# Editing a minibinder against a Francisella methyltransferase

Target, a methyltransferase from Francisella: MNNKPTFNSESYQKARPSIPVEILNYLKGHISASQNAWDCGTGNGQTAIKLAEFIDNIHATDISATQLSKAFKHNNIKYFEADESNSMFDDNCVDLITVSQAAHWFDMSKFERECLRVLKPKGIVAIWTYHQDIQVNGKVEIIYQNFYKTIRPYFPEGRKHIDNYYKDININLPKLESPQFKQTKEMDFNSFIEYLKSFSAYAEYIKKHNKCPIIELEFYDKFKDAWGETSTIYTVTWPVIFKCYIKG

Starting binder: MARINGLTHEEWADLAADAFGVEGPGQVVLSPRKGEPPRVIFTPDDSDEELVMPAATLAAKLRAKRDAYADQFTPEELRIIDRLLDFLERSR

Predicted complex (target, then binder):
């Protein structure tokens, strides 16, 4: 099982949105205890560091040792190079499991089996990502949809789960109701271009063609025209795909 | 399987740095792979190099230190060290 794409870690961290505070507040309101959490597919520990504000002990796991070696440090967080089948917890001891932007890479039956093993009664599993169907200013979206379609073949197979709003990403546990979350970020034009460059498909395109896809495929000027003044700040908004489950 | 709930990241990183014979803070990552010998990975903050050793090697170094300095540890510290040794030795 190696579903991890190659991408530019520095550009990824700077350009990508952070976890919405509304998701953190939702989790705080639904956990029955705050002793143990598993952050699966943790990457650089972006979610884990936020969980550390209210969880005593976090196992943050990822298949990429390179990502983990550069992850946020906190005394409540222990990092493990492990796949989604291994939380490093004993049976029935976990209050919260989180998967941020990673579940589409998993073998979901292995992940589910580990979740069921380690969750306490009333423990919860929260899985979320953001969908690429962004809102900006009404014009940029049209250009973006065409750009996305053009580079779509350079994304790995798991991207299909994001495209279909995680339809096939499910846990066999009762589902909790949640609000419709959104992720936002204030961007000028250059920040938006850096966001596009952060896509794994962008790096894969460059690797295959040795050329910048935004320039070669003539999207840069179209985006600039649709943006208007490059210093103008728009609130870029992503839909959030969010699923939360509870063990009875 | 692995139960390391009592050891903080800083304590874990300090033990790993000592085992590698290096000074200063760094990141520690445990690699407890199923069906493979587990590894400990340490990346000093001032370096891009990952230092890697088998978990058994770390366990042997930690056990030697534990035994040599047993009188200088509190019971809680010894309990933490013993849990870590159990993890490292069981995962071999």
């Amino acid at each position: 099982m190696n579903n991890k794409p190659t991408f530019n870690s520095e550009s990824y961290q700077k350009a990508r949105p952070s976890i919405p505070v509304e998701i953190l507040n939702y989790l705080k309101g639904h956990i029955s205890a705050s002793q143990n959490a598993w952050d699966c597919g943790t990457g650089n520990g972006q979610t884990a560091i936020k969980l550390a504000e209210f969880i005593d002990n976090i196992h943050a796991t990822d298949i990429s040792a390179t990502q983990l070696s550069k992850a946020f440090k906190h005394n409540n967080i222990k990092y493990f190079e492990a796949d989604e089948s291994n939380s490093m917890f004993d049976d029935n001891c976990v209050d919260l499991i989180t998967v941020s932007q990673a579940a589409h890479w998993f073998d979901m039956s292995k992940f589910e089996r580990e979740c069921l093993r380690v969750l306490k009664p009333k423990g919860i599993v929260a899985i979320w990502t953001y969908h690429q169907d962004i809102q900006v200013n009404g014009k940029v979206e049209i250009i973006y949809q065409n750009f996305y379609k053009t580079i779509r073949p350079y994304f790995p197979e798991g991207r299909k789960h994001i495209d279909n709003y995680y339809k096939d990403i499910n846990i066999n546990l009762p589902k909790l109701e949640s609000p419709q979350f959104k992720q936002t970020k204030e961007m000028d034009f250059n920040s938006f271009i850096e966001y596009l460059k952060s896509f794994s498909a962008y790096a894969e395109y460059i690797k295959k063609h040795n050329k910048c896809p935004i320039i070669e495929l003539e999207f840069y000027d179209k985006f600039k025209d649709a943006w208007g003044e490059t210093s103008t700040i728009y609130t870029v908004t992503w839909p959030v795909i969010f699923k939360c489950y509870i063990k009875g | 399987m692995a139960r390391i709930n009592g050891l903080t990241h800083e304590e874990w990183a300090d033990l790993a740095a000592d085992a590698f014979g290096v000074e200063g803070p760094g990141q520690v990552v445990l690699s407890p792979r199923k069906g493979e010998p587990p590894r400990v990975i340490f990346t000093p903050d001032d370096s891009d190099e990952e230092l890697v050793m088998p978990a058994a090697t770390l366990a042997a170094k930690l056990r030697a230190k534990r035994d040599a300095y047993a009188d200088q540890f509190t019971p809680e510290e010894l309990r933490i060290i013993d849990r870590l040794l159990d993890f490292l030795e069981r995962s071999r």

All structures and outcomes here are computed predictions about the interface, not measurements.

1. The binder's E10, in helix 1, hydrogen-bonds through its backbone to target N75. What does E10D do? Predicted binding is reduced, and the starting design remains the reference, the best design so far. The mutant has no reliable binding pose. Aspartate suits helices less well than glutamate, so it may unsettle the backbone that meets N75.

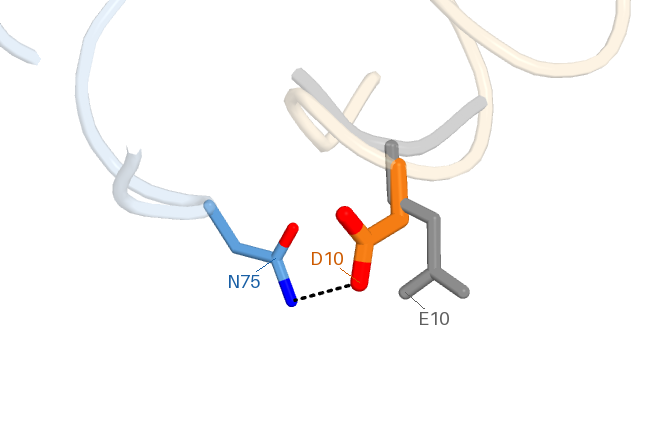
E10D beside target N75, with the old side chain gray, the new one orange and the target blue. Throughout, dashed lines are the polar contacts of just the one model drawn; the text follows the consensus of the predictions, so the two can differ.

2. Binder A2 sits in a loop with no lasting target contact. Does A2G matter? Predicted binding is improved, and this mutant becomes the reference. G2 makes no steady contact either, and binder R33 loses its salt bridge to target E81, so the contacts do not explain the gain.

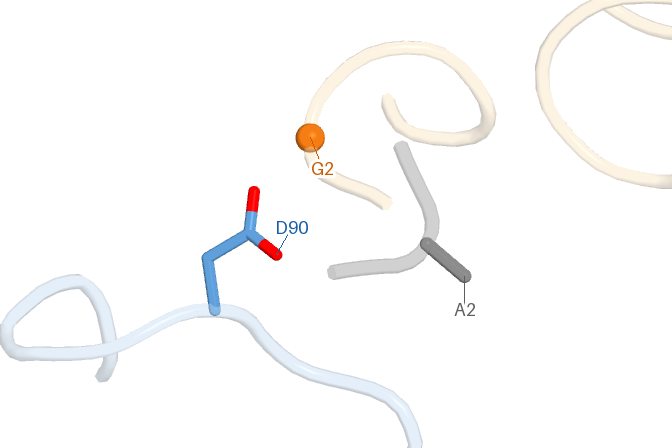
A2G near target D90, with the old binder laid onto the new pose.

3. In helix 1, binder H9 rests against target K73 and N75 and shares a backbone hydrogen bond with N75. How does H9F fare? It is expected to hurt. F9 keeps these contacts and adds target H74, so no lost contact accounts for the result. This polar loop may simply prefer a polar ring.

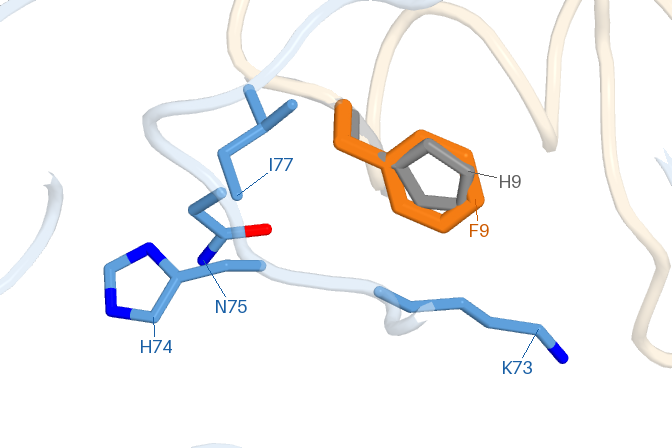
H9F with target K73, H74, N75 and I77.

4. Binder Q27, in strand 1, hydrogen-bonds to the target backbone at L68 and A71 and lies against S69 and Y79. What follows from Q27N? Predicted binding is much weaker. The mutant cannot be placed with confidence. Asparagine offers the same amide on a side chain one carbon shorter, which suggests that reach matters here.

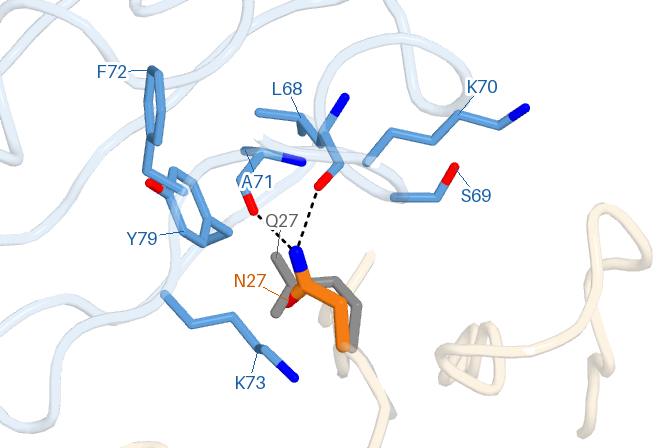
Q27N with target L68, S69, A71 and Y79.

5. Binder loop residue N5 hydrogen-bonds to target N36 and touches N57. Binder L7, in the same loop, bonds through its backbone to target K78, while binder I41, in strand 2, grazes target A65 and E81. What do N5I, L7A and I41T do together? They are expected to enhance affinity, and all three enter the reference. The pose shifts: I5 lies against target K78 and F80, A7 keeps the backbone bond, and T41 has no steady contact. Binder R3 also gains packing and a backbone hydrogen bond with target D90. Isoleucine plausibly suits the ring of F80 and the hydrocarbon stem of K78, but this mutant cannot separate the edits.

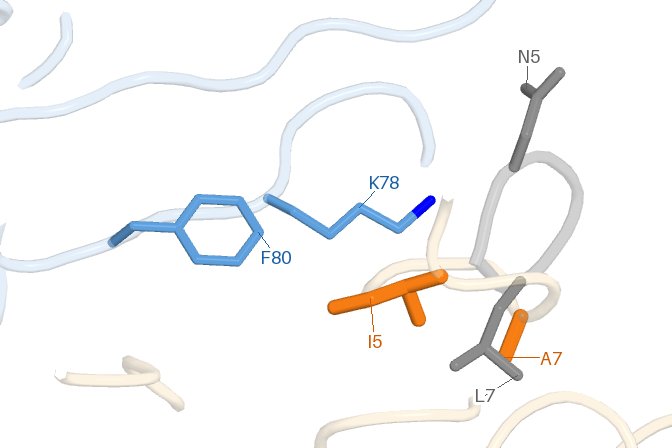
N5I and L7A with target K78 and F80, the old binder laid onto the new pose.

6. Binder T8, in the loop before helix 1, leans on target N75. What is the effect of T8H? It is predicted to be very damaging. No trustworthy pose emerges, perhaps because a ring is too bulky where the binder approaches N75 so closely.

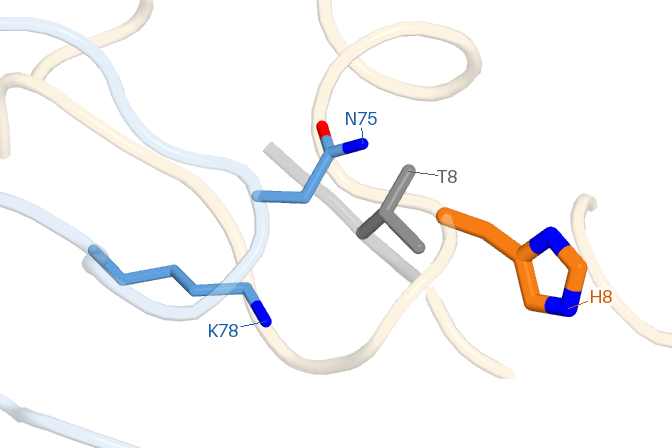
T8H with target N75 and K78, the mutant laid onto the reference pose.

7. Binder H9 meets target K73 and N75, binder Q27 meets target S69, A71 and Y79, and binder loop residue F73 has no steady partner. What happens with H9F, Q27N and F73L combined? Predicted binding is greatly reduced, and the pose is uncertain. The first two edits were each unfavorable in an earlier reference and probably contribute, while the share of F73L is unknown.

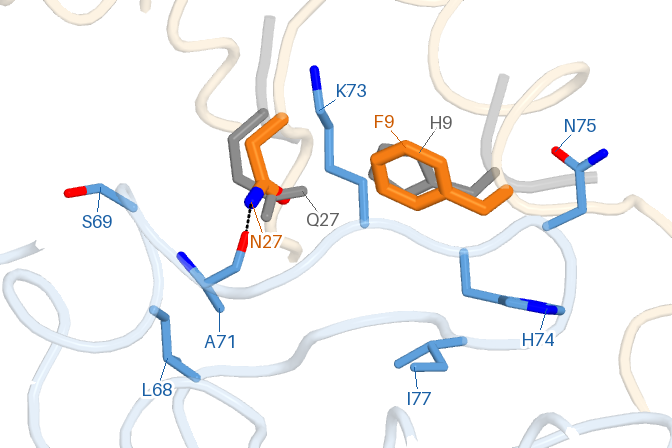
H9F and Q27N with target S69, A71, K73, H74 and N75.

8. Binder A7 hydrogen-bonds to target K78 through its backbone. What does A7L, a return to the starting residue, do? It is expected to reduce affinity sharply. The backbone bond survives, but binder R3 loses its packing and backbone bond with target D90, and binder I5 leaves target F80. This isolates position 7 and shows that alanine matters alongside I5 and T41. A small side chain probably lets the loop settle where its neighbors can reach the target.

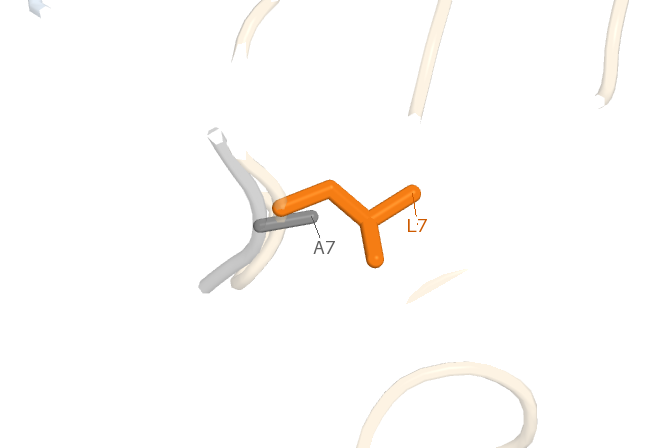
A7L, with no target residue close enough to be drawn.

9. Binder loop residue R3 holds target D90 by a salt bridge, packing and a backbone hydrogen bond. Binder D45, in another loop, forms a salt bridge with target K73, and binder F87, in helix 3, touches target F80 and M88. How do R3K, D45A and F87A fare together? Predicted binding is far weaker, with no dependable pose. Lysine keeps the positive charge, but the alanines remove a charge partner and a hydrophobic surface. Any of the three edits could contribute.

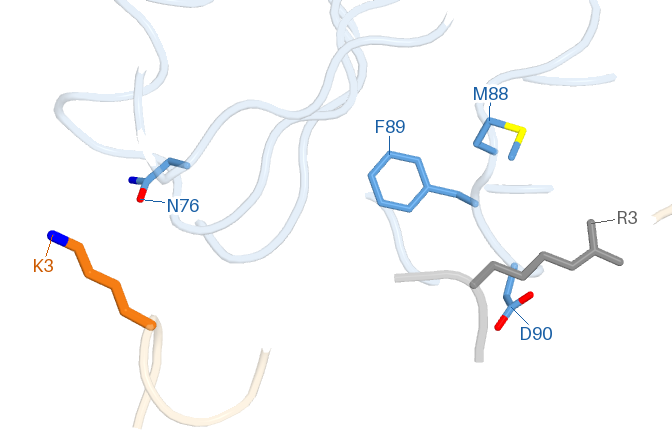
R3K with target M88, F89 and D90, the mutant laid onto the reference pose.

10. Binder S31, in strand 1, touches target E81 and hydrogen-bonds to it. What comes of S31R? It is expected to hurt badly. R31 still touches E81 and forms a salt bridge in place of the hydrogen bond, so the contacts give no clear cause. An exposed charge pair may not repay the cost of confining a long, flexible side chain.

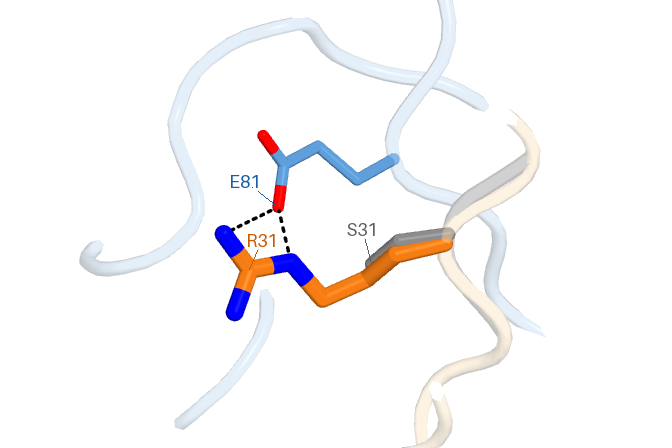
S31R beside target E81.

11. Binder P25 and G26, where a loop enters strand 1, only brush target K73, while binder S31 bonds to target E81. What do P25W, G26E and S31N do? The set is predicted to be highly damaging, and the binder finds no convincing placement. Replacing proline and glycine could reshape the entry to the strand, and asparagine may fit E81 less well than serine, but these effects cannot be told apart.

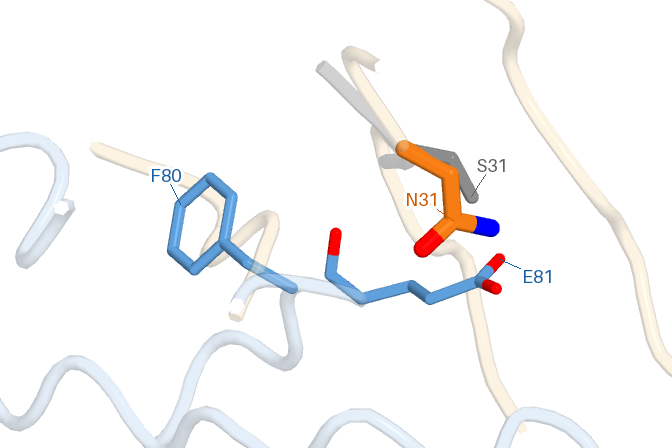
S31N with target F80 and E81, the mutant laid onto the reference pose.

12. In the current reference, binder Q27 contacts target S69 and Y79 and bonds to the backbone of A71. How does Q27N alone behave in this setting? Predicted binding is again much reduced. This time there is a pose: N27 bonds to the target backbone at L68, S69 and A71 and touches S69 and K73, but no longer Y79. New hydrogen bonds also join binder H9 to target I77 and binder S47 to target K70. The extra bonds do not compensate, which suggests that glutamine's longer reach, including to Y79, is worth more.

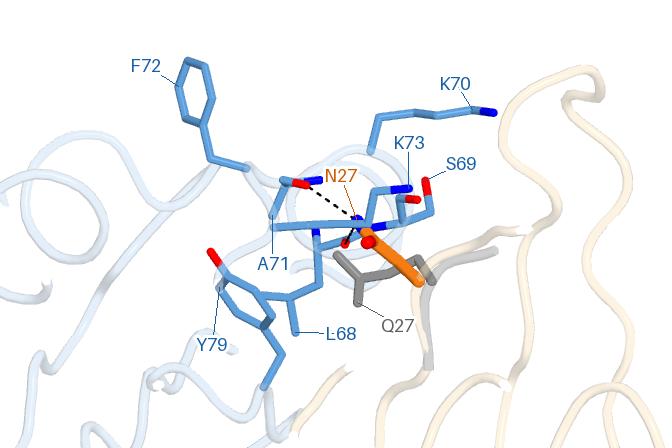
Q27N with target L68, S69, A71, K73 and Y79.

13. Binder I5 lies against target K78 and F80. What does I5R change? It is expected to reduce affinity greatly, and no reliable pose is found. A likely reason is that arginine gives up a compact hydrophobic contact and puts a positive charge beside that of K78.

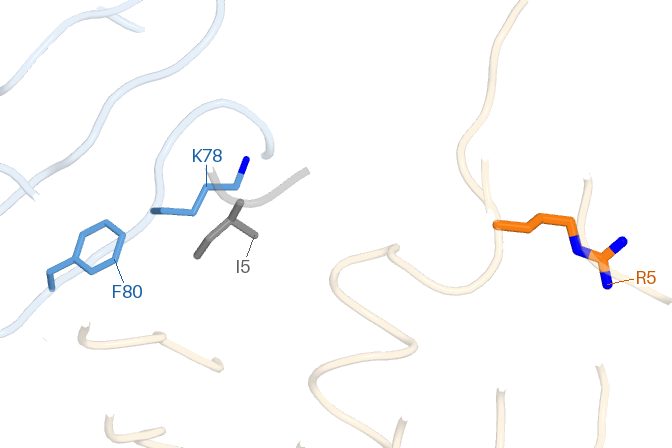
I5R with target K78 and F80, the mutant laid onto the reference pose.

14. Binder V29, in strand 1, nestles among target L68, Y79, F80 and E81. What is the result of V29Y? Predicted binding is far weaker. Y29 reaches target A65 but loses F80. Packing is also lost between binder Q27 and target Y79 and between binder R3 and target D90, although binder E50 gains a hydrogen bond to target S69. The large ring probably pries apart a site that fits valine.

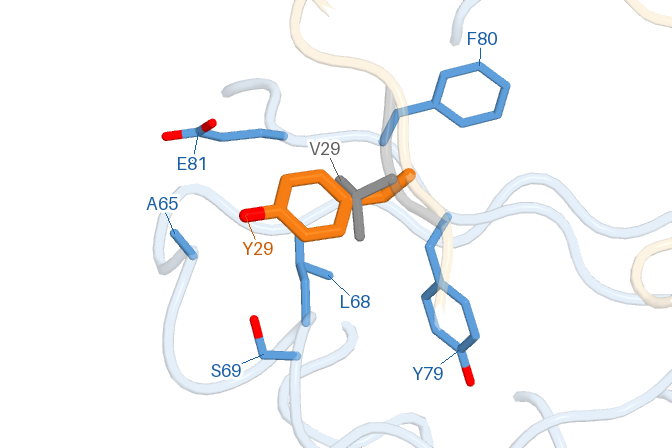
V29Y with target A65, L68, Y79, F80 and E81.

15. Binder M1 skims target D90, and binder R3 forms a salt bridge and other contacts with it. Binder L30, in strand 1, pairs its backbone with target Y79 and E81 and touches F80. How do M1W, R3Q and L30R fare? They are expected to hurt severely, and the pose is unresolved. Losing the charge that faces D90 and adding one beside hydrophobic F80 are both plausible causes, though no edit is isolated.

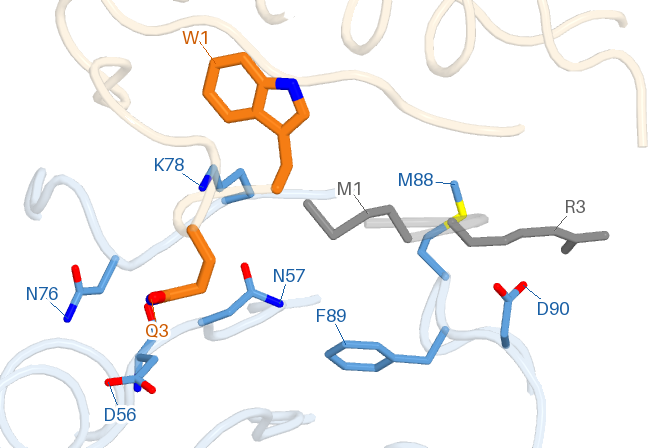
R3Q and M1W with target K78, M88, F89 and D90, the mutant laid onto the reference pose.

16. Binder L30 rests its side chain on target F80 while its backbone pairs with Y79 and E81. What does L30Y do? Predicted binding is stronger, and the edit joins the reference. Y30 keeps those contacts and extends to target M88. Binder R3 loses its backbone bond to target D90, and binder F87 leaves target F80. The aromatic ring apparently covers the F80 and M88 patch well enough to outweigh these losses.

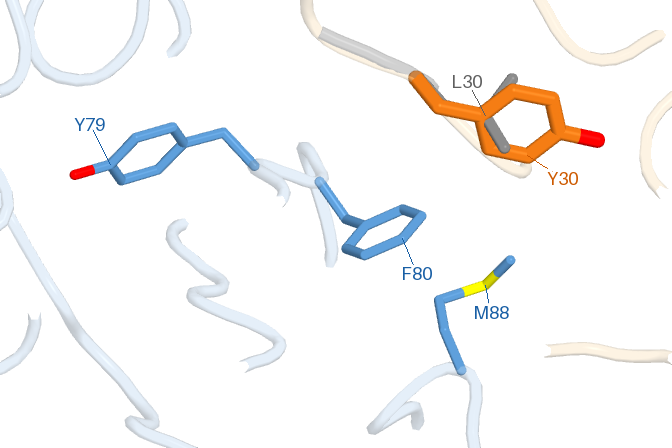
L30Y with target Y79, F80 and M88.

17. Binder I5 touches target K78 and F80, binder A7 bonds through its backbone to K78, and binder loop residue E50 has only faint contact with target A65, T66 and S69. What do I5F, A7M and E50Q do together? Predicted binding is reduced, so the reference stands. F5 and M7 keep the earlier contacts, Q50 touches and hydrogen-bonds to S69, and binder I4 reaches target M88. These contacts do not explain the decline. Bulk at position 7 would fit the A7L result, but it is not tested alone here.

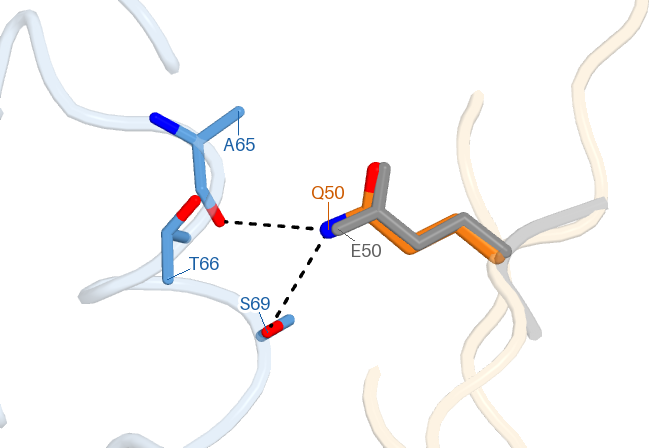
E50Q with target A65, T66 and S69.

The best design overall is mutant 16, which carries A2G, N5I, L7A, L30Y and I41T. Its predicted binding is much stronger than that of the starting binder, and its interface is modelled with confidence.

Final binder: MGRIIGATHEEWADLAADAFGVEGPGQVVYSPRKGEPPRVTFTPDDSDEELVMPAATLAAKLRAKRDAYADQFTPEELRIIDRLLDFLERSR

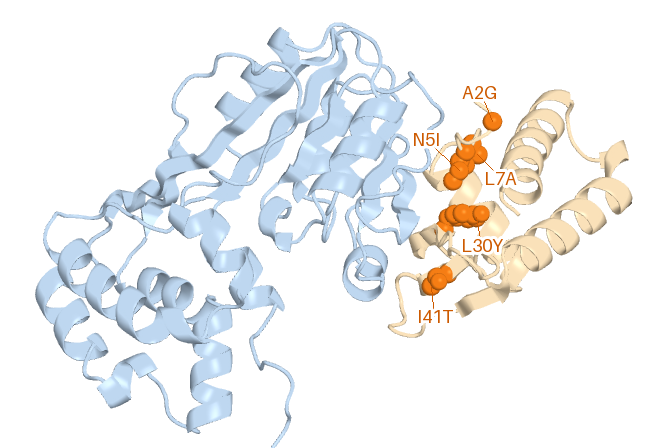
The final complex, with the target pale blue, the binder pale orange and the side chains that differ from the start as orange spheres.

Against this target, the predictions favor a binder strand that pairs with the target backbone at Y79 and E81 and carries closely sized side chains. They prefer glutamine at binder position 27 to reach target A71 and Y79, compact valine at 29, tyrosine at 30 over target F80 and M88, and small, polar serine at 31 beside target E81.

Near the binder's N-terminus, they favor glycine at 2, a hydrophobic residue such as isoleucine at 5 against target K78 and F80, and alanine at 7, with T8, H9 and E10 kept around target N75. The best model also keeps salt bridges from binder R3, D45 and D48 to target D90, K73 and K70 respectively, and binder F87 against target M88, although none of these is tested singly.

The predictions disfavor shortening binder residue 10 or 27, enlarging 7, 8, 29 or 31, and placing phenylalanine at 9 or arginine at 5. An added hydrogen bond or salt bridge is not enough to improve predicted binding when the side chain fits its site less well.